Recognition of a TetR/AcrR family regulator by a nanobody

The target is a TetR/AcrR family transcriptional regulator from Nocardiaceae: MVNRDARGDAARTLALLWEGRYPRGDEAGQRTALSLDAIVEAATALADARGTAAVPLRAVGERLGCTAMALYTYVGGKDELLDVMYDRAHAAFAATPVASVAEWAERLLDLYVAHPWMLDLAHTRPVLGPHQQEVFEALLGLLLPTVDDRRDVAAIASSSFSLAAAAARSVVDARRQPHPQEPDAARGRSERMEALATAAPDFSDRFPLSTTMMDGATADGGGRHAGDVPPMEHAARDNLRRSVELLLAGSGRPPTA

The starting binder is a 118-residue nanobody: QVQLQESGGGLVQPGGSLRLSCAASGSIYEILWAGWYRQVPGKERELVATISRFGYMNFADSARGRFTISRGNAKNTVYLQMNNLKPEDTAVYYCWSLLDTDDMTNTWGQGTQVTVSS

Backbone model:
């Protein structure tokens, strides 16, 4: 087992994230068509298509027409490559200004939906790359002028990130269900609702509040046509926006005396 | 004590332009973020455009594409160029600055009236 200083490993990865190479990133005296950008692009395409299990360096090398050994000049392994991929995926987010915390959260949700493998990484370790930091800086720039208490700023920022990630997980999971128009998937859901009605015929009597909320959720089909979005995805997106707006409303200035 | 002085407000016809400027004086602290908010009577103060000291920006949807925010070379001045003004842009515009103090202090200007006549 290699006994390595965690501070030294972090410094090496940070240099890769911020500078695009290791601190001693001397060229090995070779000119290649490879670049960290090309490696990250190929790996991202693989991860988008088949998840992070499809991103061993050999598979990335095959996509690029080179050996896995050639890639080790640029990245120390799969985990470090995933960190760079994670950070660089945020670049498109940061290229466009945001108008509100709700838009910030919705854009983060869209980023995770476009790259579902990011959700598997978002809670495992801090990735302090430049692009993710730009995303966080934008959020703080929205919050600090309107939220006086620094601890409330931190809580709202943390909550907004967590809400966006949870909403994205719901959307990703909804999209992984069998196609909504496939008979087996639709029949399975209908059979489960029928089984509930049989097993608990007094459900609405016992749980009137839950029944009321379920009726409202199923009756909210009007917004579904505005983008051909599945009902569960629409609900996740709507709930995200509403939840962020409630957080901000709760943090408003005290009433004038 | 930091004071923010706004200038450039006034009356303009629809489709016209104004340039707001905000100068900070009396500050020994760096300005981390600065920009503009606006308020219509009876409504909450709302974002127009803000910019960080490193150039990151936040923009309201209503301002995107029509307004440009920039900082002066001395880093103590922020400008808002407002083009294609509409009657709904009528508001009091407040300069905002976030100072690099231990508590990241918010500072606000007195406001300048922008009126887009119908």
């Amino acid at each position: 087992m290699v006994n390595r200083d965690a501070r030294g490993d972090a410094a090496r990865t940070l240099a890769l994230l911020w500078e695009g190479r290791y601190p001693r990133g001397d060229e090995a005296g070779q000119r290649t068509a490879l670049s960290l950008d090309a490696i990250v692009e190929a790996a991202t395409a693989l991860a988008d298509a088949r998840g992070t299990a499809a991103v061993p360096l050999r598979a990335v090398g095959e996509r690029l027409g080179c050996t896995a050994m050639a890639l080790y000049t640029y990245v120390g392994g799969k985990d470090e490559l995933l960190d760079v991929m994670y950070d660089r995926a945020h670049a498109a987010f940061a290229a466009t200004p945001v108008a509100s915390v709700a838009e910030w959260a919705e854009r983060l949700l869209d980023l995770y939906v476009a790259h579902p493998w990011m959700l598997d990484l978002a809670h495992t370790r801090p990735v302090l790359g430049p692009h993710q930091q730009e995303v966080f800086e934008a959020l703080l720039g929205l919050l600090l002028p309107t939220v006086d208490d620094r601890r409330d700023v931190a809580a709202i920022a943390s909550s907004s990130f967590s809400l966006a990630a949870a909403a994205a997980r719901s959307v990703v999971d909804a999209r992984r269900q069998p196609h909504p128009q496939e008979p087996d998937a639709a029949r399975g859901r209908s059979e489960r609702m029928e089984a509930l009605a049989t097993a608990a015929p007094d459900f609405s009597d016992r749980f009137p509040l839950s029944t009321t909320m379920m009726d409202g959720a199923t009756a909210d089909g009007g917004g579904r046509h505005a983008g051909d979005v599945p009902p569960m995805e629409h609900a996740a997106r709507d709930n995200l926006r509403r939840s962020v707006e409630l957080l901000l409303a709760g943090s408003g200035r005290p009433p004038t005396a | 004590q930091v004071q923010l002085q706004e200038s450039g407000g006034g009356l303009v016809q629809p489709g016209g332009s104004l340039r707001l400027s905000c100068a900070a004086s009396g500050s020994i602290y760096e300005i981390l973020w600065a920009g503009w908010y606006r308020q219509v009577p009876g409504k909450e103060r709302e974002l127009v455009a803000t910019i960080s000291r490193f150039g990151y920006m936040n923009f309201a949807d209503s301002a995107r594409g029509r307004f440009t925010i920039s900082r002066g070379n001395a880093k103590n001045t922020v400008y808002l160029q407002m083009n294609n003004l509409k009657p709904e842009d009528t508001a009091v515009y407040y300069c905002w600055s976030l100072l690099d103090t231990d508590d990241m202090t918010n500072t606000w200007g007195q406001g300048t009236q922008v009126t887009v006549s119908s």

The target's site includes a loop from Thr96 to Ala99, the helical Glu103 and Arg107, and a helix presenting Glu134, Glu137, Ala138, Gly141, Leu142 and Leu144, followed by Pro145 and Arg150. Numbering is sequential along each chain and follows no antibody scheme.

Every structure here, and every verdict on whether binding rises or falls, is computed rather than measured. Each round modifies the incumbent, the best design so far, and its substitutions carry forward only if the variant replaces it.

Round 1 makes W33N+N58A+M104R. The binder's Trp33, in CDR1, hydrogen bonds to target Glu137 and covers Ala138 and Gly141. Asn58, in CDR2, bonds to the backbone of target Ala138 and rests against Leu142. Met104, in CDR3, lies against target Leu144 and Arg150. Under these substitutions, predicted affinity moves sharply downward. No reliable bound structure emerges. Lost helix contacts and a positive charge brought near Arg150 are both plausible causes.

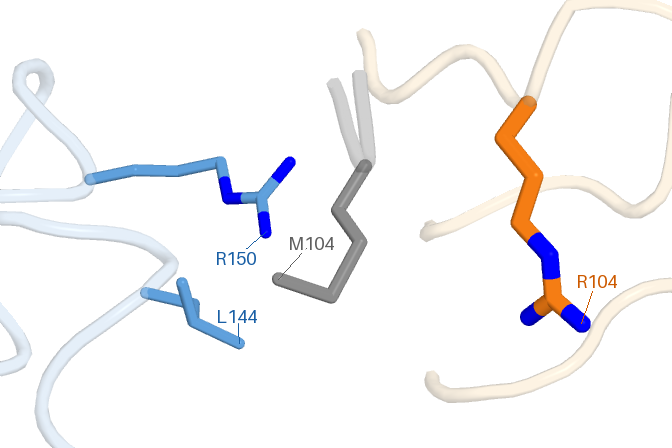
M104R beside target Leu144 and Arg150, overlaid on the earlier pose, with the old side chain gray, the new one orange and target residues blue. Each close-up shows one of several predicted models, with close polar atoms joined by dashes; the text goes by what most predictions agree on, which may be fewer bonds.

Round 2 makes F59L+L98I. Phe59, in CDR2, touches target Pro97 and forms backbone hydrogen bonds with Val98 and Ala99, while the binder's Leu98, in CDR3, meets target Leu144. In silico, the pair should raise affinity, and it becomes the incumbent. Leu59 keeps Pro97 and Val98 but loses the Ala99 bond, and Ile98 stays on Leu144 as Met104 leaves it. Aliphatic side chains appear adequate for these nonpolar patches, but the contacts do not explain the gain.

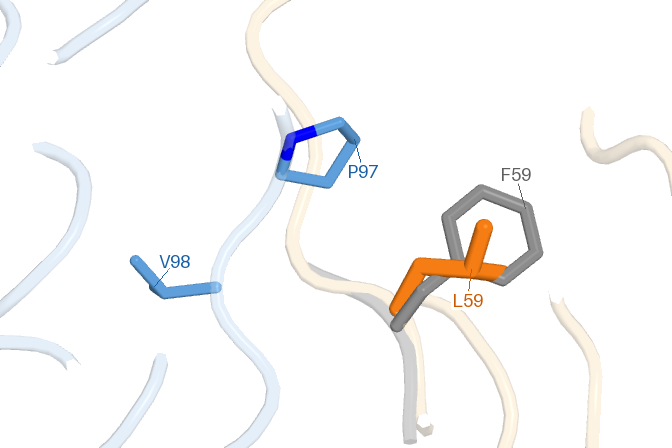
F59L beside target Pro97 and Val98.

Round 3 makes M57I+D103Y. Met57 leans on target Pro97, and the backbone of Asp103 bonds to target Arg150. The predicted effect is a looser hold. Ile57 still meets Pro97, but Tyr103 only grazes Arg150. The missing bond, or the loss of a negative charge near the arginine, may be responsible.

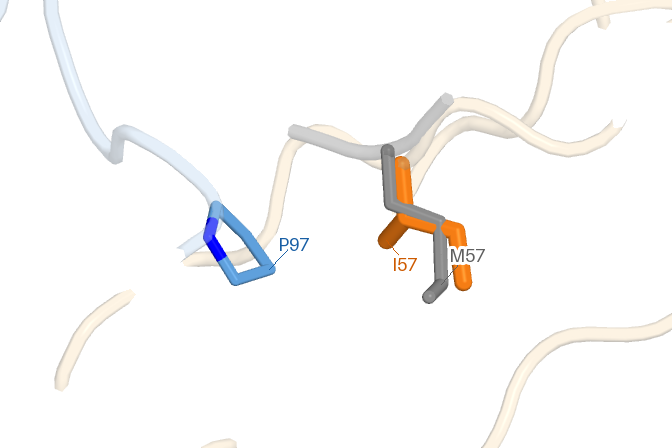
M57I beside target Pro97.

Round 4 makes E30G+L59F+I98L. Glu30 has no consistent target partner, Leu59 meets target Pro97 and Val98, and Ile98 meets target Leu144. Under this combination, computed affinity falls steeply, and no dependable pose remains. The variant differs from the starting binder only by E30G, so position 30 seems to matter indirectly. Glycine may loosen the loop carrying Trp33.

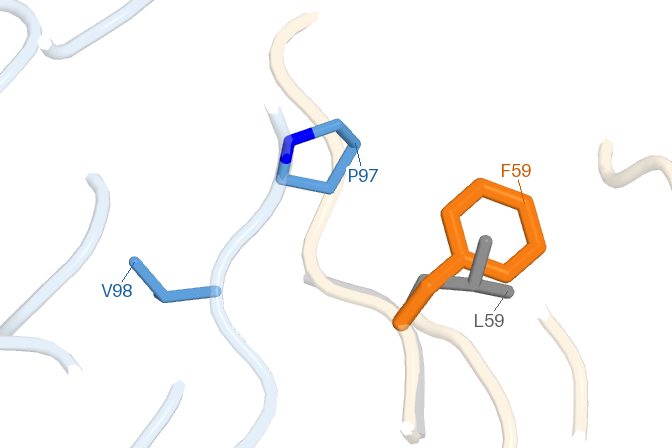
L59F beside target Pro97 and Val98.

Round 5 makes W33M+D102S. Trp33 spans target Glu137, Ala138 and Gly141, whereas Asp102 merely brushes target Arg150. In silico, the pair should lower affinity greatly. The binder cannot be placed with confidence. W33M is the likelier cause: alanine and glycine leave room on a helix for a broad ring, and methionine supplies neither that ring nor its hydrogen bond donor.

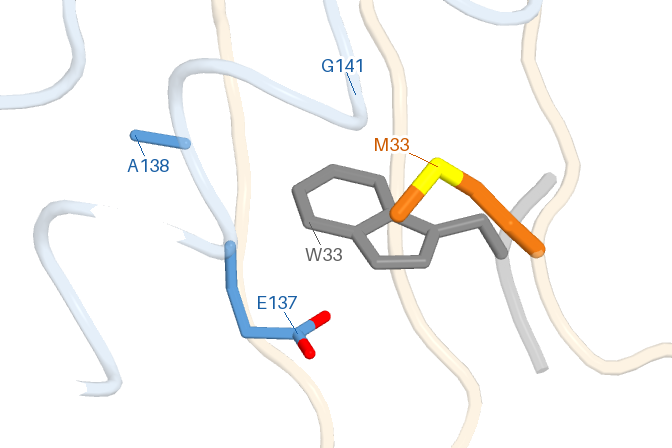
W33M beside target Glu137, Ala138 and Gly141.

Round 6 makes L59A+W96D+D102G. The old residues respectively meet the target's Pro97 and Val98, rest on its Pro145 and skim its Arg150. The modelled hold becomes far looser. The binder adopts a different pose, where Ala59 has no lasting partner, Asp96 forms a salt bridge with target Arg63, and Gly102 grazes target Arg50. Stripping nonpolar cover from both prolines probably undermines the original arrangement.

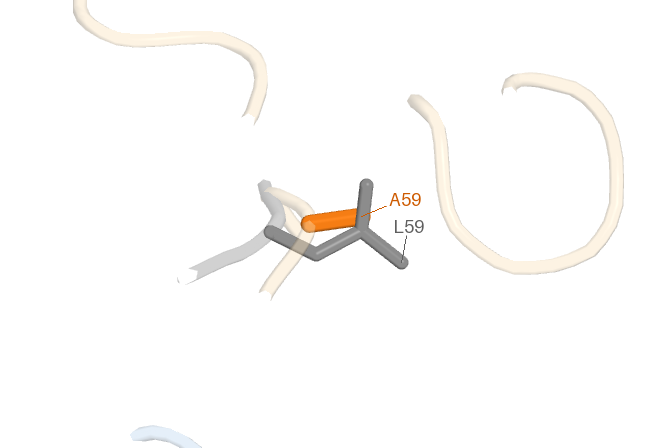
L59A, with the old binder overlaid on the new pose and no target residue near enough to draw.

Round 7 makes Y56R+N58L+I98V. Tyr56, in CDR2, bonds to target Glu134, Asn58 bonds to target Ala138, and Ile98 touches target Leu144. Under these substitutions, expected affinity moves far downward. No trustworthy pose results. Arginine might seem suited to the nearby glutamates, but leucine cannot reproduce the asparagine's hydrogen bond, and valine offers less surface.

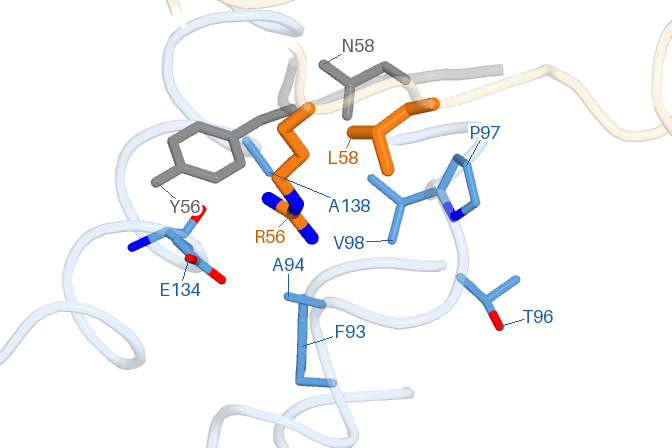
Y56R+N58L overlaid on the earlier pose, near target Pro97, Val98, Glu134 and Ala138.

Round 8 makes W33Y+N58F+L59Y. Trp33 and Asn58 both engage the target helix around Ala138, and Leu59 adjoins target Pro97. In silico, the set should lower affinity markedly. The bound geometry is uncertain. Tyrosine may be an imperfect stand-in for tryptophan, and phenylalanine puts bulk where a compact amide donated a bond.

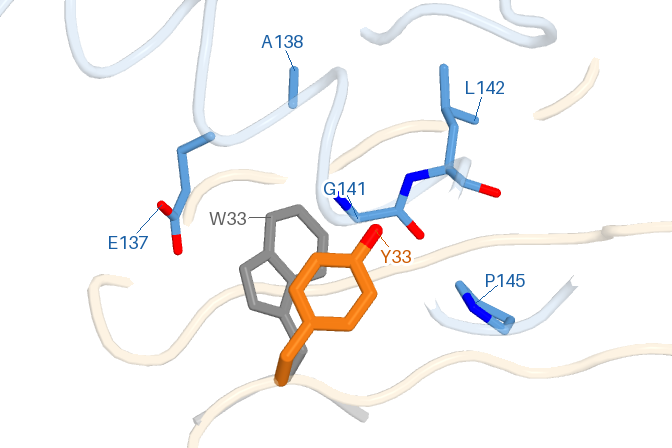
W33Y overlaid on the earlier pose, near target Glu137, Ala138, Gly141, Leu142 and Pro145.

Round 9 makes I98L+D102E+M104L. Ile98 sits on target Leu144, while Asp102 and Met104 scarcely reach target Arg150. The predicted hold is tighter, and this variant, which retains F59L, becomes the incumbent. Leu98 keeps Leu144, Glu102 has no stable partner, and the backbone of Leu104 bonds to Arg150. Elsewhere, the binder's Glu44 and Tyr94 gain contacts with target Pro254 and Ala257. CDR3 may sit better, though no single substitution can be credited.

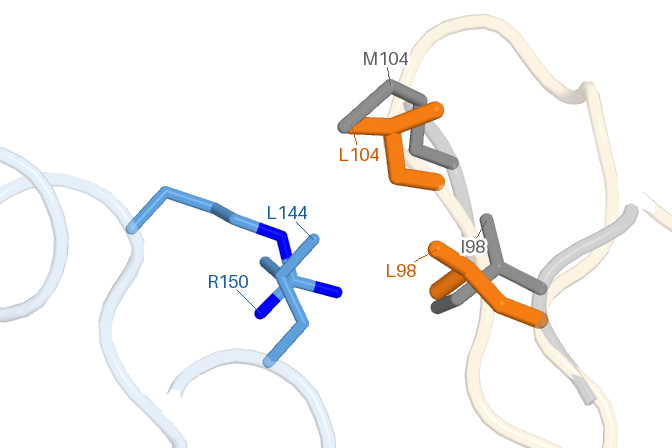
M104L+I98L beside target Leu144 and Arg150.

Round 10 makes W33Y+Y56R+N106T. The old residues hydrogen bond, respectively, to the target's Glu137, Glu134 and Leu144 backbone. Under this set, modelled affinity drops a long way. No convincing complex forms, perhaps because bonds all along the helix are disturbed together.

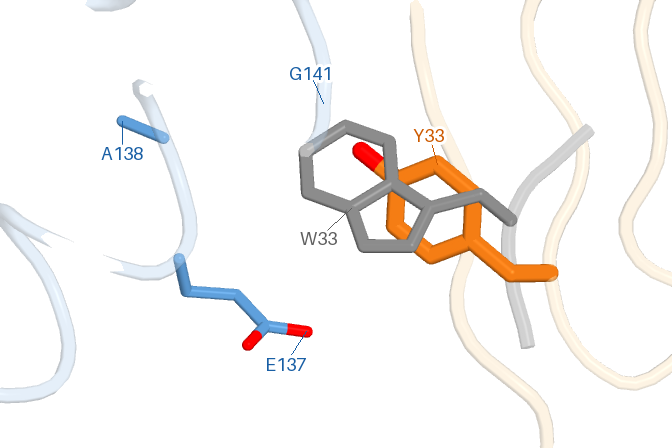
W33Y beside target Glu137, Ala138 and Gly141.

Round 11 makes W96Y+L104F+N106G. Trp96 covers target Pro145, the Leu104 backbone bonds to target Arg150, and Asn106 bonds to target Leu144. In silico, these substitutions should greatly weaken binding. The pose is unresolved. Glycine removes the bonding amide and tyrosine offers the proline a smaller ring, either of which could contribute.

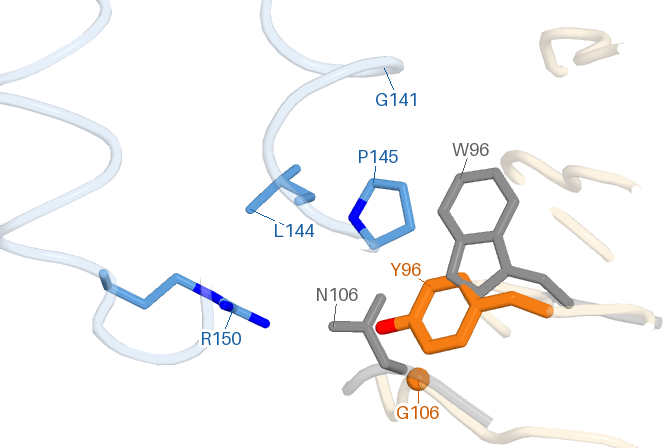
W96Y+N106G overlaid on the earlier pose, near target Gly141, Leu144, Pro145 and Arg150.

Round 12 makes W33Y+Y56W+N106V, again replacing the partners of target Glu137, Glu134 and Leu144. The computed hold is much looser, with no secure placement. Valine's side chain cannot hydrogen bond, and a larger ring at 56 apparently fails to offset the other changes.

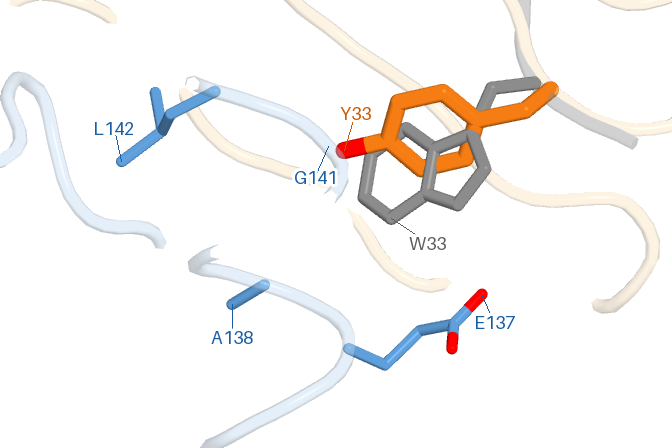
W33Y overlaid on the earlier pose, near target Glu137, Ala138, Gly141 and Leu142.

Round 13 makes L98S+D103N+N106S. Leu98 and Asn106 both engage target Leu144, and the Asp103 backbone bonds to target Arg150. Under these substitutions, predicted affinity moves steeply downward. No credible pose is found. Serine is probably too small and polar to replace the leucine, and may be too short to replace the asparagine.

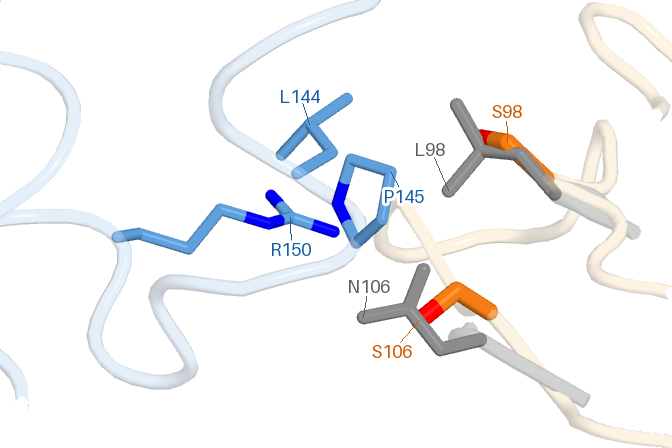
N106S+L98S beside target Leu144, Pro145 and Arg150.

Round 14 makes N58F+L104V. Asn58 bonds to target Ala138 and touches Leu142, while Leu104 bonds through its backbone to target Arg150. In silico, the pair should lower affinity severely. The binder has no well-defined position. Valine could in principle keep a backbone bond, so suspicion falls mainly on exchanging the amide at 58 for a bulky ring.

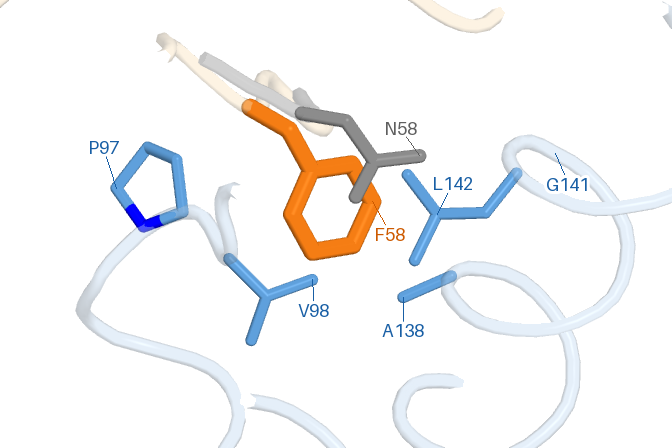
N58F overlaid on the earlier pose, near target Pro97, Val98, Ala138, Gly141 and Leu142.

Round 15 makes Y56S+L59I+L104I. Tyr56 lies across target Glu134 and Glu137, Leu59 meets target Pro97 and Val98, and Leu104 bonds to target Arg150. The expected hold is far looser. Ile59 preserves the loop contacts, but Ser56 loses steady contact and Ile104 only brushes Arg150. The contacts made by the binder's Glu44 and Tyr94 also disappear, as does Asp103's bond. The damage thus appears to lie away from position 59, with serine probably too short to reach the helix.

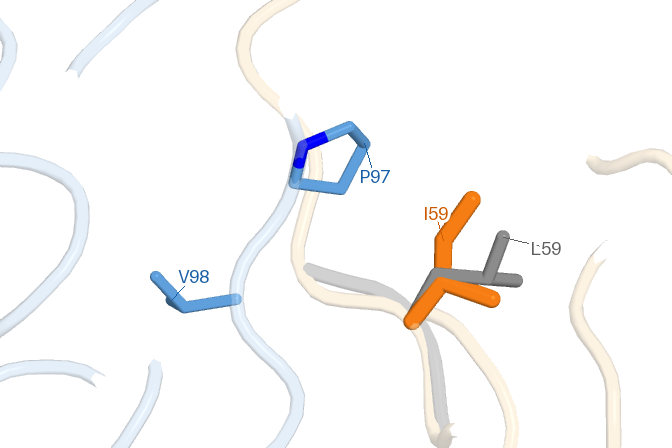
L59I beside target Pro97 and Val98.

Round 16 makes M57I+N58I+W96S. Met57 touches target Pro97, Asn58 bonds to target Ala138, and Trp96 covers target Pro145. Under this combination, computed affinity falls sharply. No reliable arrangement survives, plausibly because both the amide and the large ring are gone.

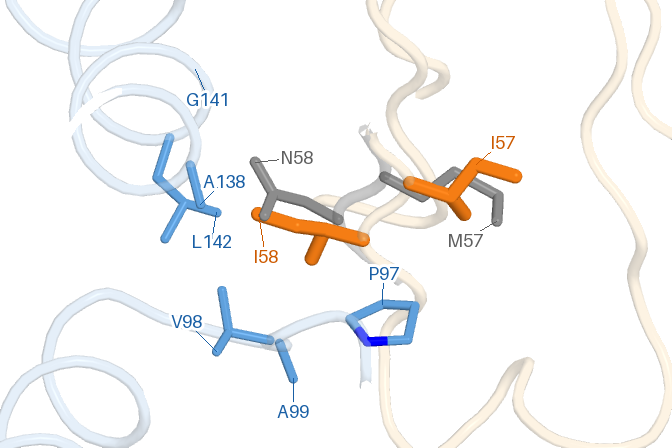
N58I+M57I overlaid on the earlier pose, near target Pro97, Val98, Ala138 and Leu142.

Round 17 makes I28T+Y56I+L104F. Ile28 has no regular target contact, Tyr56 bonds to target Glu134 and touches Glu137, and the Leu104 backbone bonds to target Arg150. In silico, the set should raise affinity, and it becomes the incumbent. Thr28 stays off the interface. Ile56 gives up the hydrogen bond but contacts both glutamates and Ala138, and Phe104 lies against Arg150. The binder's Glu102 takes over from Asp103 in making a backbone bond to that arginine, and Glu44 leaves target Pro254. Closer packing on the helix and an aromatic face beside a cation may both help, though their effects are not separated.

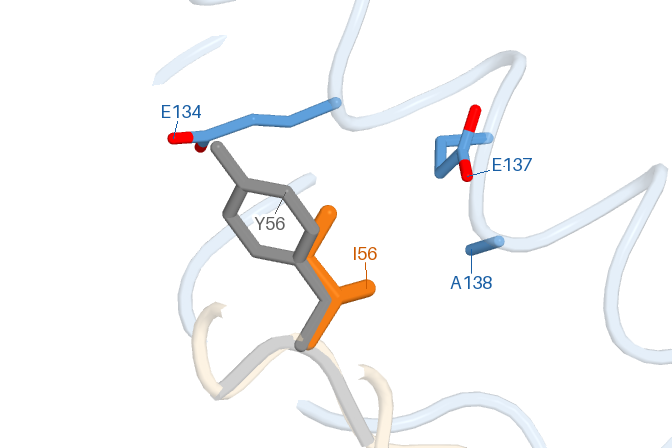
Y56I beside target Glu134, Glu137 and Ala138.

The best design overall carries I28T+Y56I+F59L+D102E+M104F, has a confidently modelled interface, and is predicted to bind far better than the start: QVQLQESGGGLVQPGGSLRLSCAASGSTYEILWAGWYRQVPGKERELVATISRFGIMNLADSARGRFTISRGNAKNTVYLQMNNLKPEDTAVYYCWSLLDTEDFTNTWGQGTQVTVSS

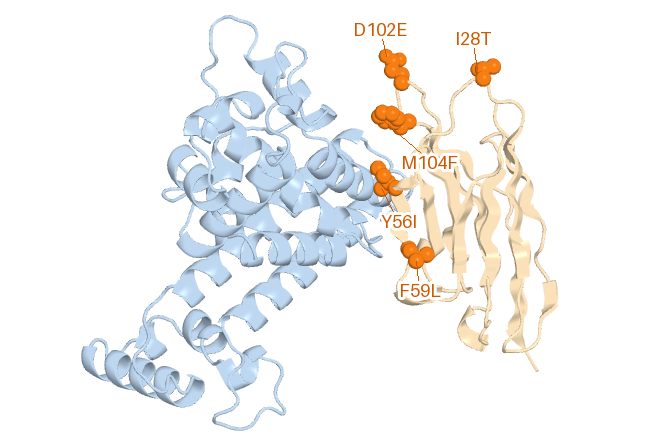
The final complex, with the target pale blue, the binder pale orange and side chains that differ from the start as orange spheres.

The predictions favor a binder that keeps Trp33 over target Glu137, Ala138 and Gly141, with Asn58 and Asn106 bonding to the target backbone at Ala138 and Leu144. Every variant altering these three fares much worse, although always alongside other substitutions. The binder's aromatic Tyr37, Trp96 and Trp108 gather on target Pro145, and leucine or isoleucine at 98 suits target Leu144. At the target's Pro97 to Ala99 loop, the favored partners are the nonpolar Leu47, Met57 and Leu59, with a backbone bond from position 59, while the binder's Arg64 forms a salt bridge with target Glu103.

Position 56 appears to need enough nonpolar bulk to reach the helix, with a hydrogen bond optional. Near target Arg150, the favored designs keep acidic residues at 102 and 103 and leucine or phenylalanine at 104. The predictions argue against small polar residues at 56, 96 and 98, hydrophobic replacements for the two asparagines, and glycine at 30, even though that position has no steady contact with the target.